A minibinder against a ketopantoate reductase N-terminal domain-containing protein

The target was a ketopantoate reductase N-terminal domain-containing protein from Actinomycetes, possibly represented by just one domain.

Target sequence: MTESPWSVAVVGPGGVGGLVGALLTRAGHPVVYVARPDTVAALTASGLDVSSVQYGDFHVPAAAVPRLASPVDVCVVAVKATTLGAALDCVPAQVLGDSLLLPLLNGVDHMTVLRRSFPAA

Starting design: MSMKEKVRAFAEVLVKVFRREGDSVSYDIEEDEDGNLYLYIYDDNGVLFVAFASEEFYEALRQ

Predicted starting complex, target first:
């Protein structure tokens, strides 16, 4: 009860990025996903379904944009290294300001049943 | 807040949201000689994920 909500952008809603964002949303933190337009449409229409042996099955609403337009406290970047540059173009430095930029490194592929139902995934 | 203070504060949030009933979730922060931070989030089965924070990387984006 002592923590204020953190506003969080998650770049790359698949895998660990999606789970991080979903758990933060469930805990009351505002989350916006940054993704390709088709993924934005799916998230906006349907939200995010999590299917996880570890965390159970649950659904959260999912705000999503193709390009970050409002400040956040933390920007979690959950994309592969080969797409990091393109992903960072979707989060302009002027919008980020002094927010914490937090790229996720390796290990994401080993989390059991963390993938969500995306039409494109 | 400094980058390190932000990473620590957010790590506390992450361990709480990743914690499951009966499980422990913890974090560790390692700093290299250039001041880059590596945040490890662990549960009883091992590392859930690793994150990276760097003032140099962030400053490069702003140029």

The starting design, a 63-residue minibinder, laid its first helix across a largely hydrophobic surface that included target W6, L23, L24 and L100. Its third strand formed backbone hydrogen bonds with target P103 and L105, and its second helix rested near target G97, D98 and L101. All structures and binding outcomes here were computational estimates, and none was measured. Each step altered the incumbent, the best design up to that point.

1. D43P replaced an aspartate in the binder's second strand that had no stable contact with the target. Predicted affinity fell. Proline made no stable contact either, so the cost was probably indirect: it lacks an amide hydrogen and restricts the backbone, which often suits a strand poorly.

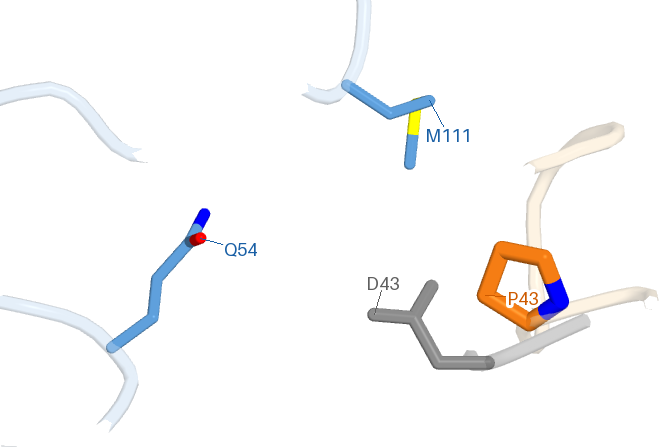
D43P near target Q54 and M111, with the old side chain in gray, the new one in orange and target residues in blue. These views use one predicted model apiece and draw its polar contacts as dashes; the description keeps to bonds found in a majority of the models.

2. K6R and Y58Q changed one residue in each helix. K6 had touched target L100 and hydrogen-bonded to the D98 backbone, while binder Y58 had bonded to the backbones of target G97 and D98. Computed binding went up, and this design became the incumbent. Arginine kept the lysine's contacts and added a salt bridge to target D98; glutamine bonded to the backbones of target S99 and L101 and lay against L100. Either set of polar contacts could have supplied the gain.

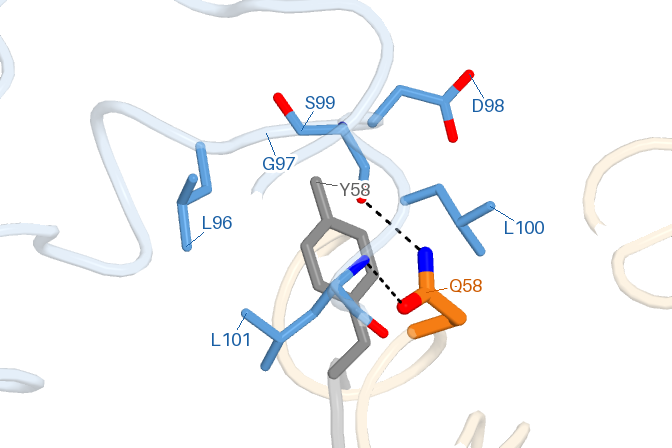
Y58Q beside the target segment from L96 to L101.

3. L14R, in the first helix, accompanied E56Q and F57Y in the second. L14 and E56 had only grazed the target, whereas F57 had rested on target L101, L114 and F118. The calculation strongly disfavored the combination. Arginine reached target W6 and L24, but neither Q56 nor Y57 held a contact. A charge on a nonpolar surface and the lost phenylalanine packing were both plausible costs.

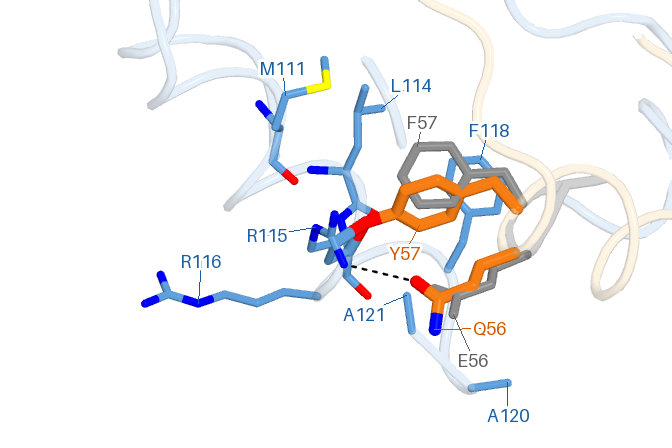
F57Y and E56Q near target M111, L114, R115 and F118.

4. V17I enlarged a first-helix valine that touched target L23, L24 and A27. Predicted affinity was essentially unchanged, and the incumbent stayed. Isoleucine retained the two leucines, but its extra carbon found no new partner.

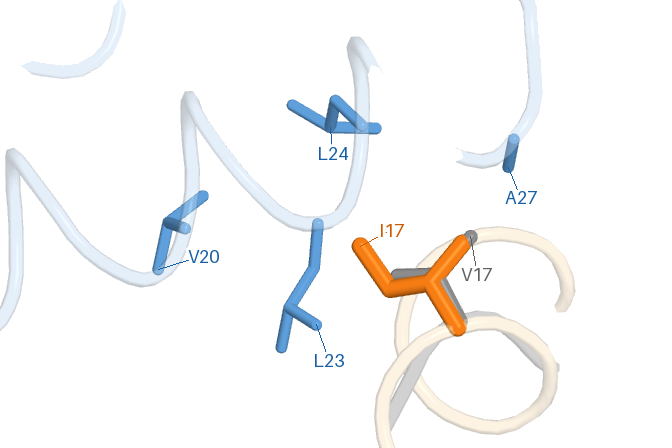
V17I with target V20, L23, L24 and A27.

5. F10L was paired with E56M. F10, in the first helix, had contacted target W6, V8, L24, V74 and L102, while binder E56 had skirted target R115 and A121. Computed binding held about level, and neither substitution was kept. Leucine touched only target W6 and V74, and methionine had no steady partner. New packing by binder L14 and Y40 may have offset the losses.

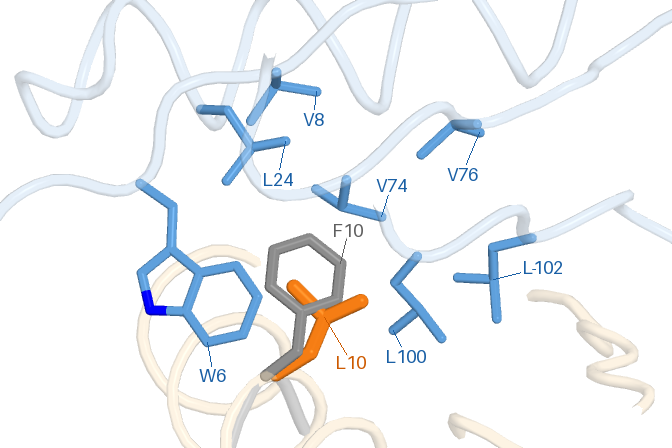
F10L among target W6, V8, L24, V74 and L102.

6. A9M lengthened a first-helix side chain lying against target W6. The calculation showed no clear preference, so alanine remained. Methionine met only the same tryptophan, suggesting that extra length had little to offer here.

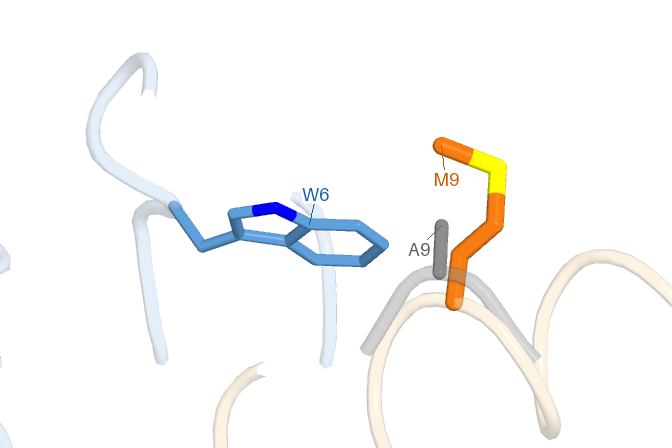
A9M beside target W6.

7. F49W and V50G, in the third strand, came with F57T. The old residues had covered, respectively, target V16, V20 and L104; L105; and L101, L114 and F118. Predicted affinity fell steeply. Tryptophan exchanged target V16 for M111, glycine kept the backbone bond to target L105 without the packing, and threonine merely brushed target P103. Stripping nonpolar surface from two sites probably hurt, although the three effects could not be separated.

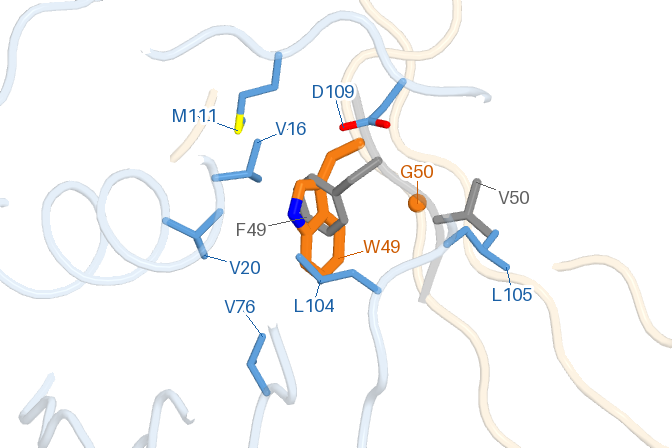
F49W and V50G with target V16, V20, L104, L105 and M111.

8. F10M alone replaced the ring seated among target W6, V8, L24, V74 and L102. Computed binding went down. Methionine missed target V8 and L102, and binder F52 and F57 also lost packing. Leucine had missed the same two target residues without a net penalty in step 5, so those contacts alone did not explain the result.

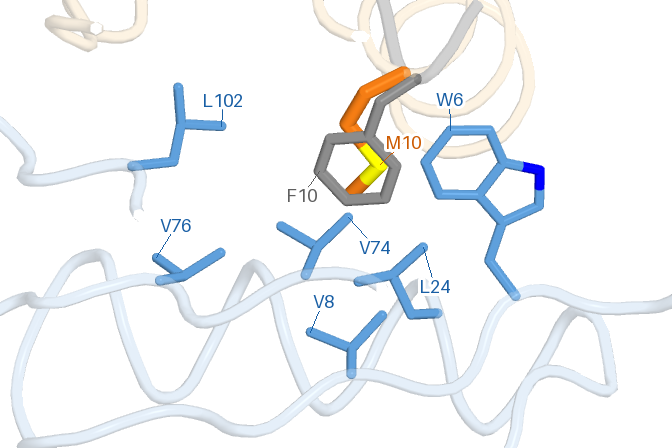
F10M among target W6, V8, L24, V74 and L102.

9. E30Q, V50T and A51L were made together. E30, in the first strand, had no lasting contact; in the third, V50 had bonded to and packed against target L105, and A51 had touched target L102. Predicted affinity increased, and all three passed into the incumbent. Q30 stayed clear of the target, T50 preserved the valine's contacts, and L51 spanned target L102 and L104. Better hydrophobic filling by leucine was a likely cause, though it was not tested alone.

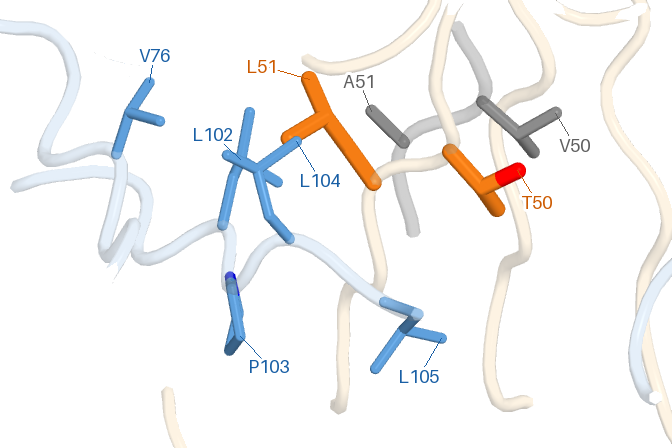
V50T and A51L along target L102 to L105.

10. R6P and F10E altered the first helix, where arginine had engaged target D98 and L100, and phenylalanine target W6, V8, V74 and L102. The pair was heavily disfavored by the calculation. No reliable bound arrangement emerged, so new contacts could not be assigned. Proline may have disrupted the helix, and glutamate would be expected to resist burial among nonpolar groups.

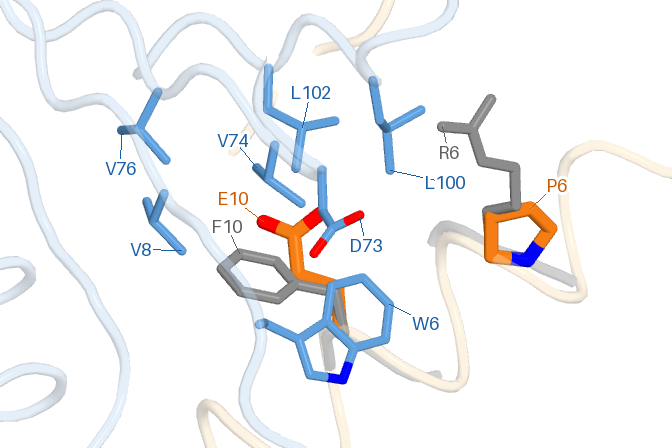
F10E and R6P, with the variant laid onto the earlier design's pose, near target W6, V74, L100 and L102.

11. L48K changed a third-strand residue at the fringe of target Q54 and Y55, and L61F a second-helix residue resting on target A93 and L96. Computed binding went down sharply. Yet lysine hydrogen-bonded to target Q54 and Y55, and phenylalanine added target L88 and L101. Binder R6 lost its salt bridge, hinting that accommodating the new side chains disturbed existing interactions.

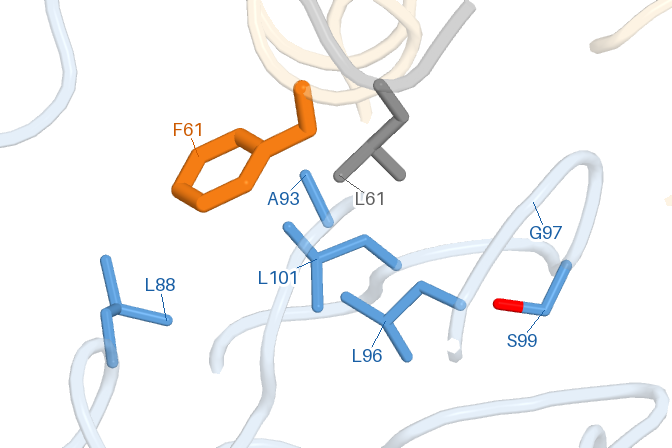
L61F with target L88, A93, L96 and L101.

12. F49Y added a hydroxyl to the ring on target V16, V20 and L104, while L61M replaced the leucine on target A93 and L96. A large decrease in predicted affinity followed. Tyrosine kept the ring's partners, methionine traded target A93 for L101, and binder V17 and F18 lost some packing. Burying the hydroxyl may have been costly, but methionine could also have been responsible.

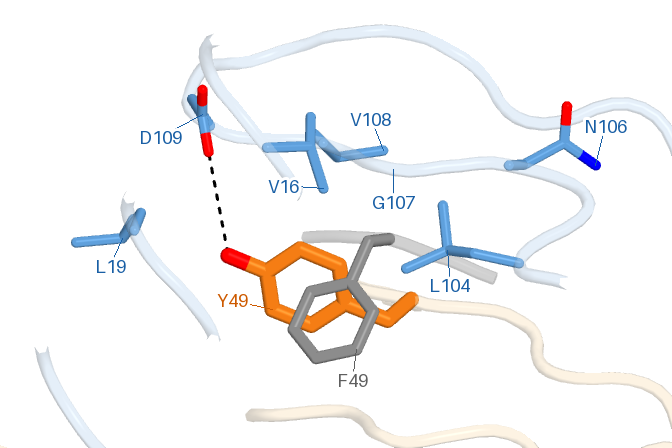
F49Y near target V16, L19, L104 and N106.

13. V17A, F18L and F57L shrank three side chains. V17 had touched target L23, L24 and A27; its helical neighbor F18, target L19, V20, L23 and Y55; and F57, target L101. Predicted affinity decreased. A17 retained only target L24, L18 kept target L23 and a backbone bond to Y55, and binder L57 made just glancing contacts. Thinner hydrophobic coverage was the probable cause.

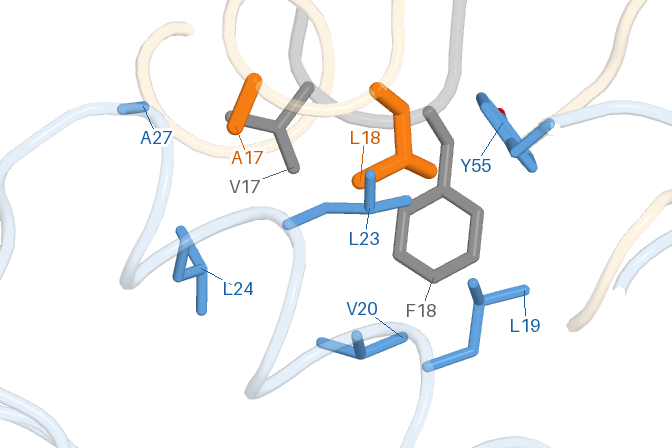
F18L and V17A against target L19, V20, L23, L24, A27 and Y55.

14. I41F replaced a second-strand residue with no persistent target contact. The calculation disfavored it. Phenylalanine likewise stayed off the target, and the contacts offered no explanation; strain within the binder was one possibility.

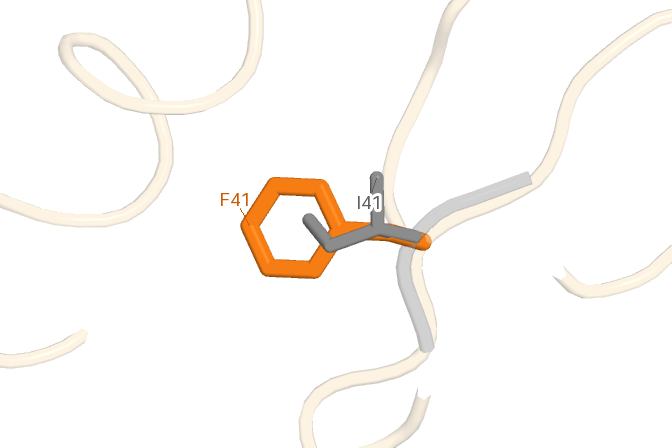
I41F, with no target residue near enough to be drawn.

15. F10W, Y40F and Q58V came next. F10 had contacted target W6, V8, V74 and L102, second-strand Y40 had no steady partner, and Q58 had bonded to the backbones of target S99 and L101. Computed binding went down. Tryptophan added target L24, F40 remained unengaged, and valine simply touched target L101. The loss of the glutamine's hydrogen bonds and the binder's R6 salt bridge may have outweighed any added packing.

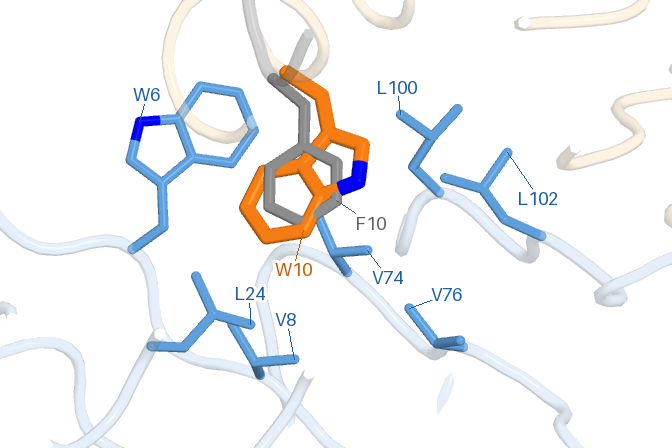
F10W among target W6, V8, L24, V74 and L102.

16. F18L was combined with L51Y. F18 had covered target L19, V20, L23 and Y55, and L51 had spanned target L102 and L104. Predicted affinity fell a long way. L18 retained only its backbone bond to target Y55, while tyrosine added target V76. Lost packing at the first site, a bulky polar ring at the second, or both could have accounted for the fall.

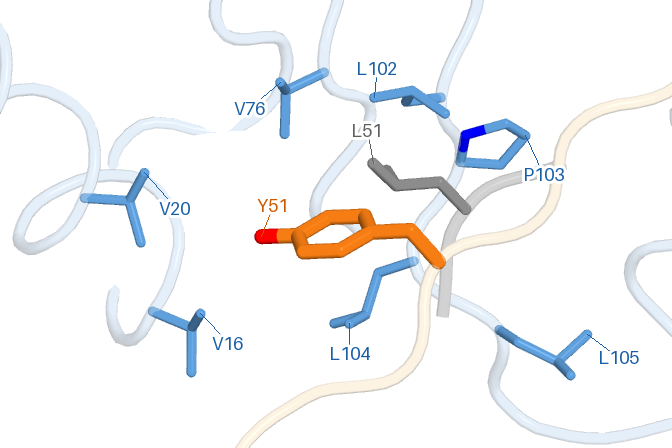
L51Y with target V20, V76, L102 and L104.

17. V17Q and L61F replaced the valine on target L23, L24 and A27 and the leucine on target A93 and L96. The calculation strongly disfavored them. Glutamine lost target L24, phenylalanine added target L88, V91 and L101, and binder F18 lost its backbone bond to target Y55. As in step 11, the larger ring may have unsettled the fit, although a polar amide on a hydrophobic patch was also suspect.

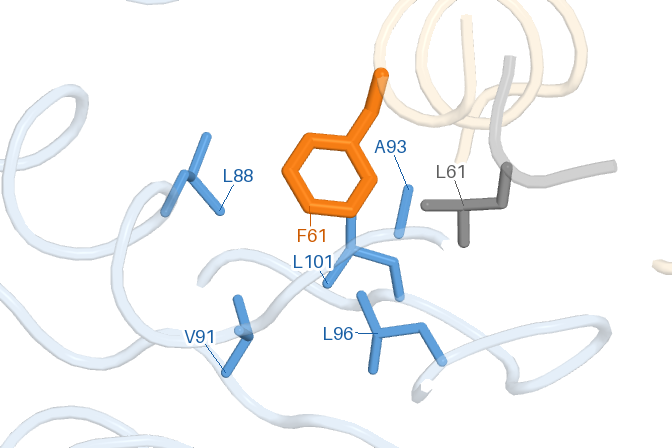
L61F, with the old binder laid onto the new pose, near target L88, V91, A93, L96 and L101.

18. F57I replaced a second-helix ring whose only steady partner in the incumbent was target L101. Predicted affinity rose, and the substitution was kept. Isoleucine instead met target M111, L114 and R115, while binder F52 gained target H110 and M111, and binder F10 gained target V76. The compact, branched side chain apparently let this region settle against the target helix.

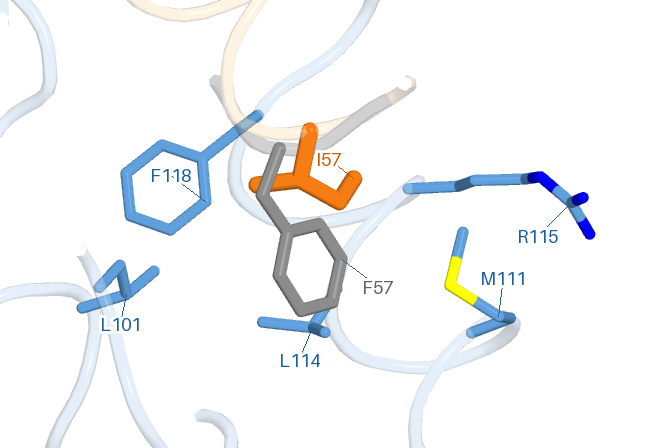
F57I, with the old binder laid onto the new pose, near target L101, M111, L114, R115 and F118.

The best design overall came from step 18 and carried K6R, E30Q, V50T, A51L, F57I and Y58Q. Its interface was modelled with confidence, and its predicted affinity was far above that of the starting design.

Final design: MSMKERVRAFAEVLVKVFRREGDSVSYDIQEDEDGNLYLYIYDDNGVLFTLFASEEIQEALRQ

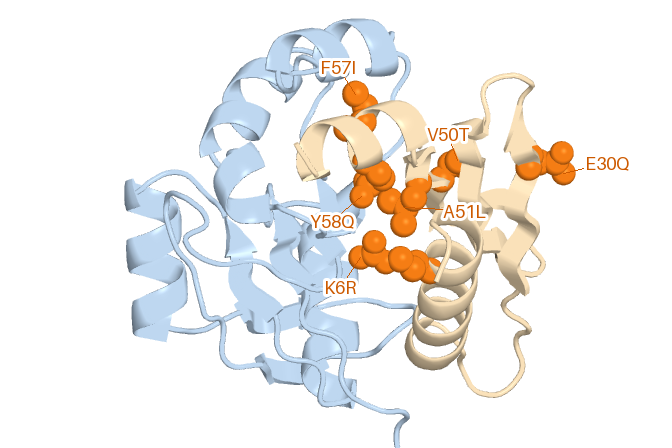
The final complex, with the target in pale blue, the binder in pale orange and side chains that differ from the start as orange spheres.

Against this target, the predictions favored closely fitted hydrophobic side chains bordered by polar contacts. On the binder's first helix, F10, V17 and F18 carried much of the packing. Isoleucine was tolerated at 17, as was leucine at 10 alongside E56M. On the third strand, the favored arrangement had backbone hydrogen bonds from positions 50 and 52, with nonpolar F49 and L51 covering target V16, V20, L102 and L104. The second helix did best with isoleucine at 57, the only gain traced to a single substitution, and leucine at 61. Binder R6 and Q58, favored as a pair, supplied a salt bridge and hydrogen bonds to target D98 through L101.

The predictions disfavored methionine at binder position 10, and also proline at 43 and phenylalanine at 41, though these two made no steady target contact. Evidence from combined substitutions, and so less certain, argued against charge at 10 or 14, smaller side chains at 17, 18 or 50, polar ones at 17 or 57, and larger rings at 49, 51 or 61. Additional contacts alone were a poor guide to computed binding.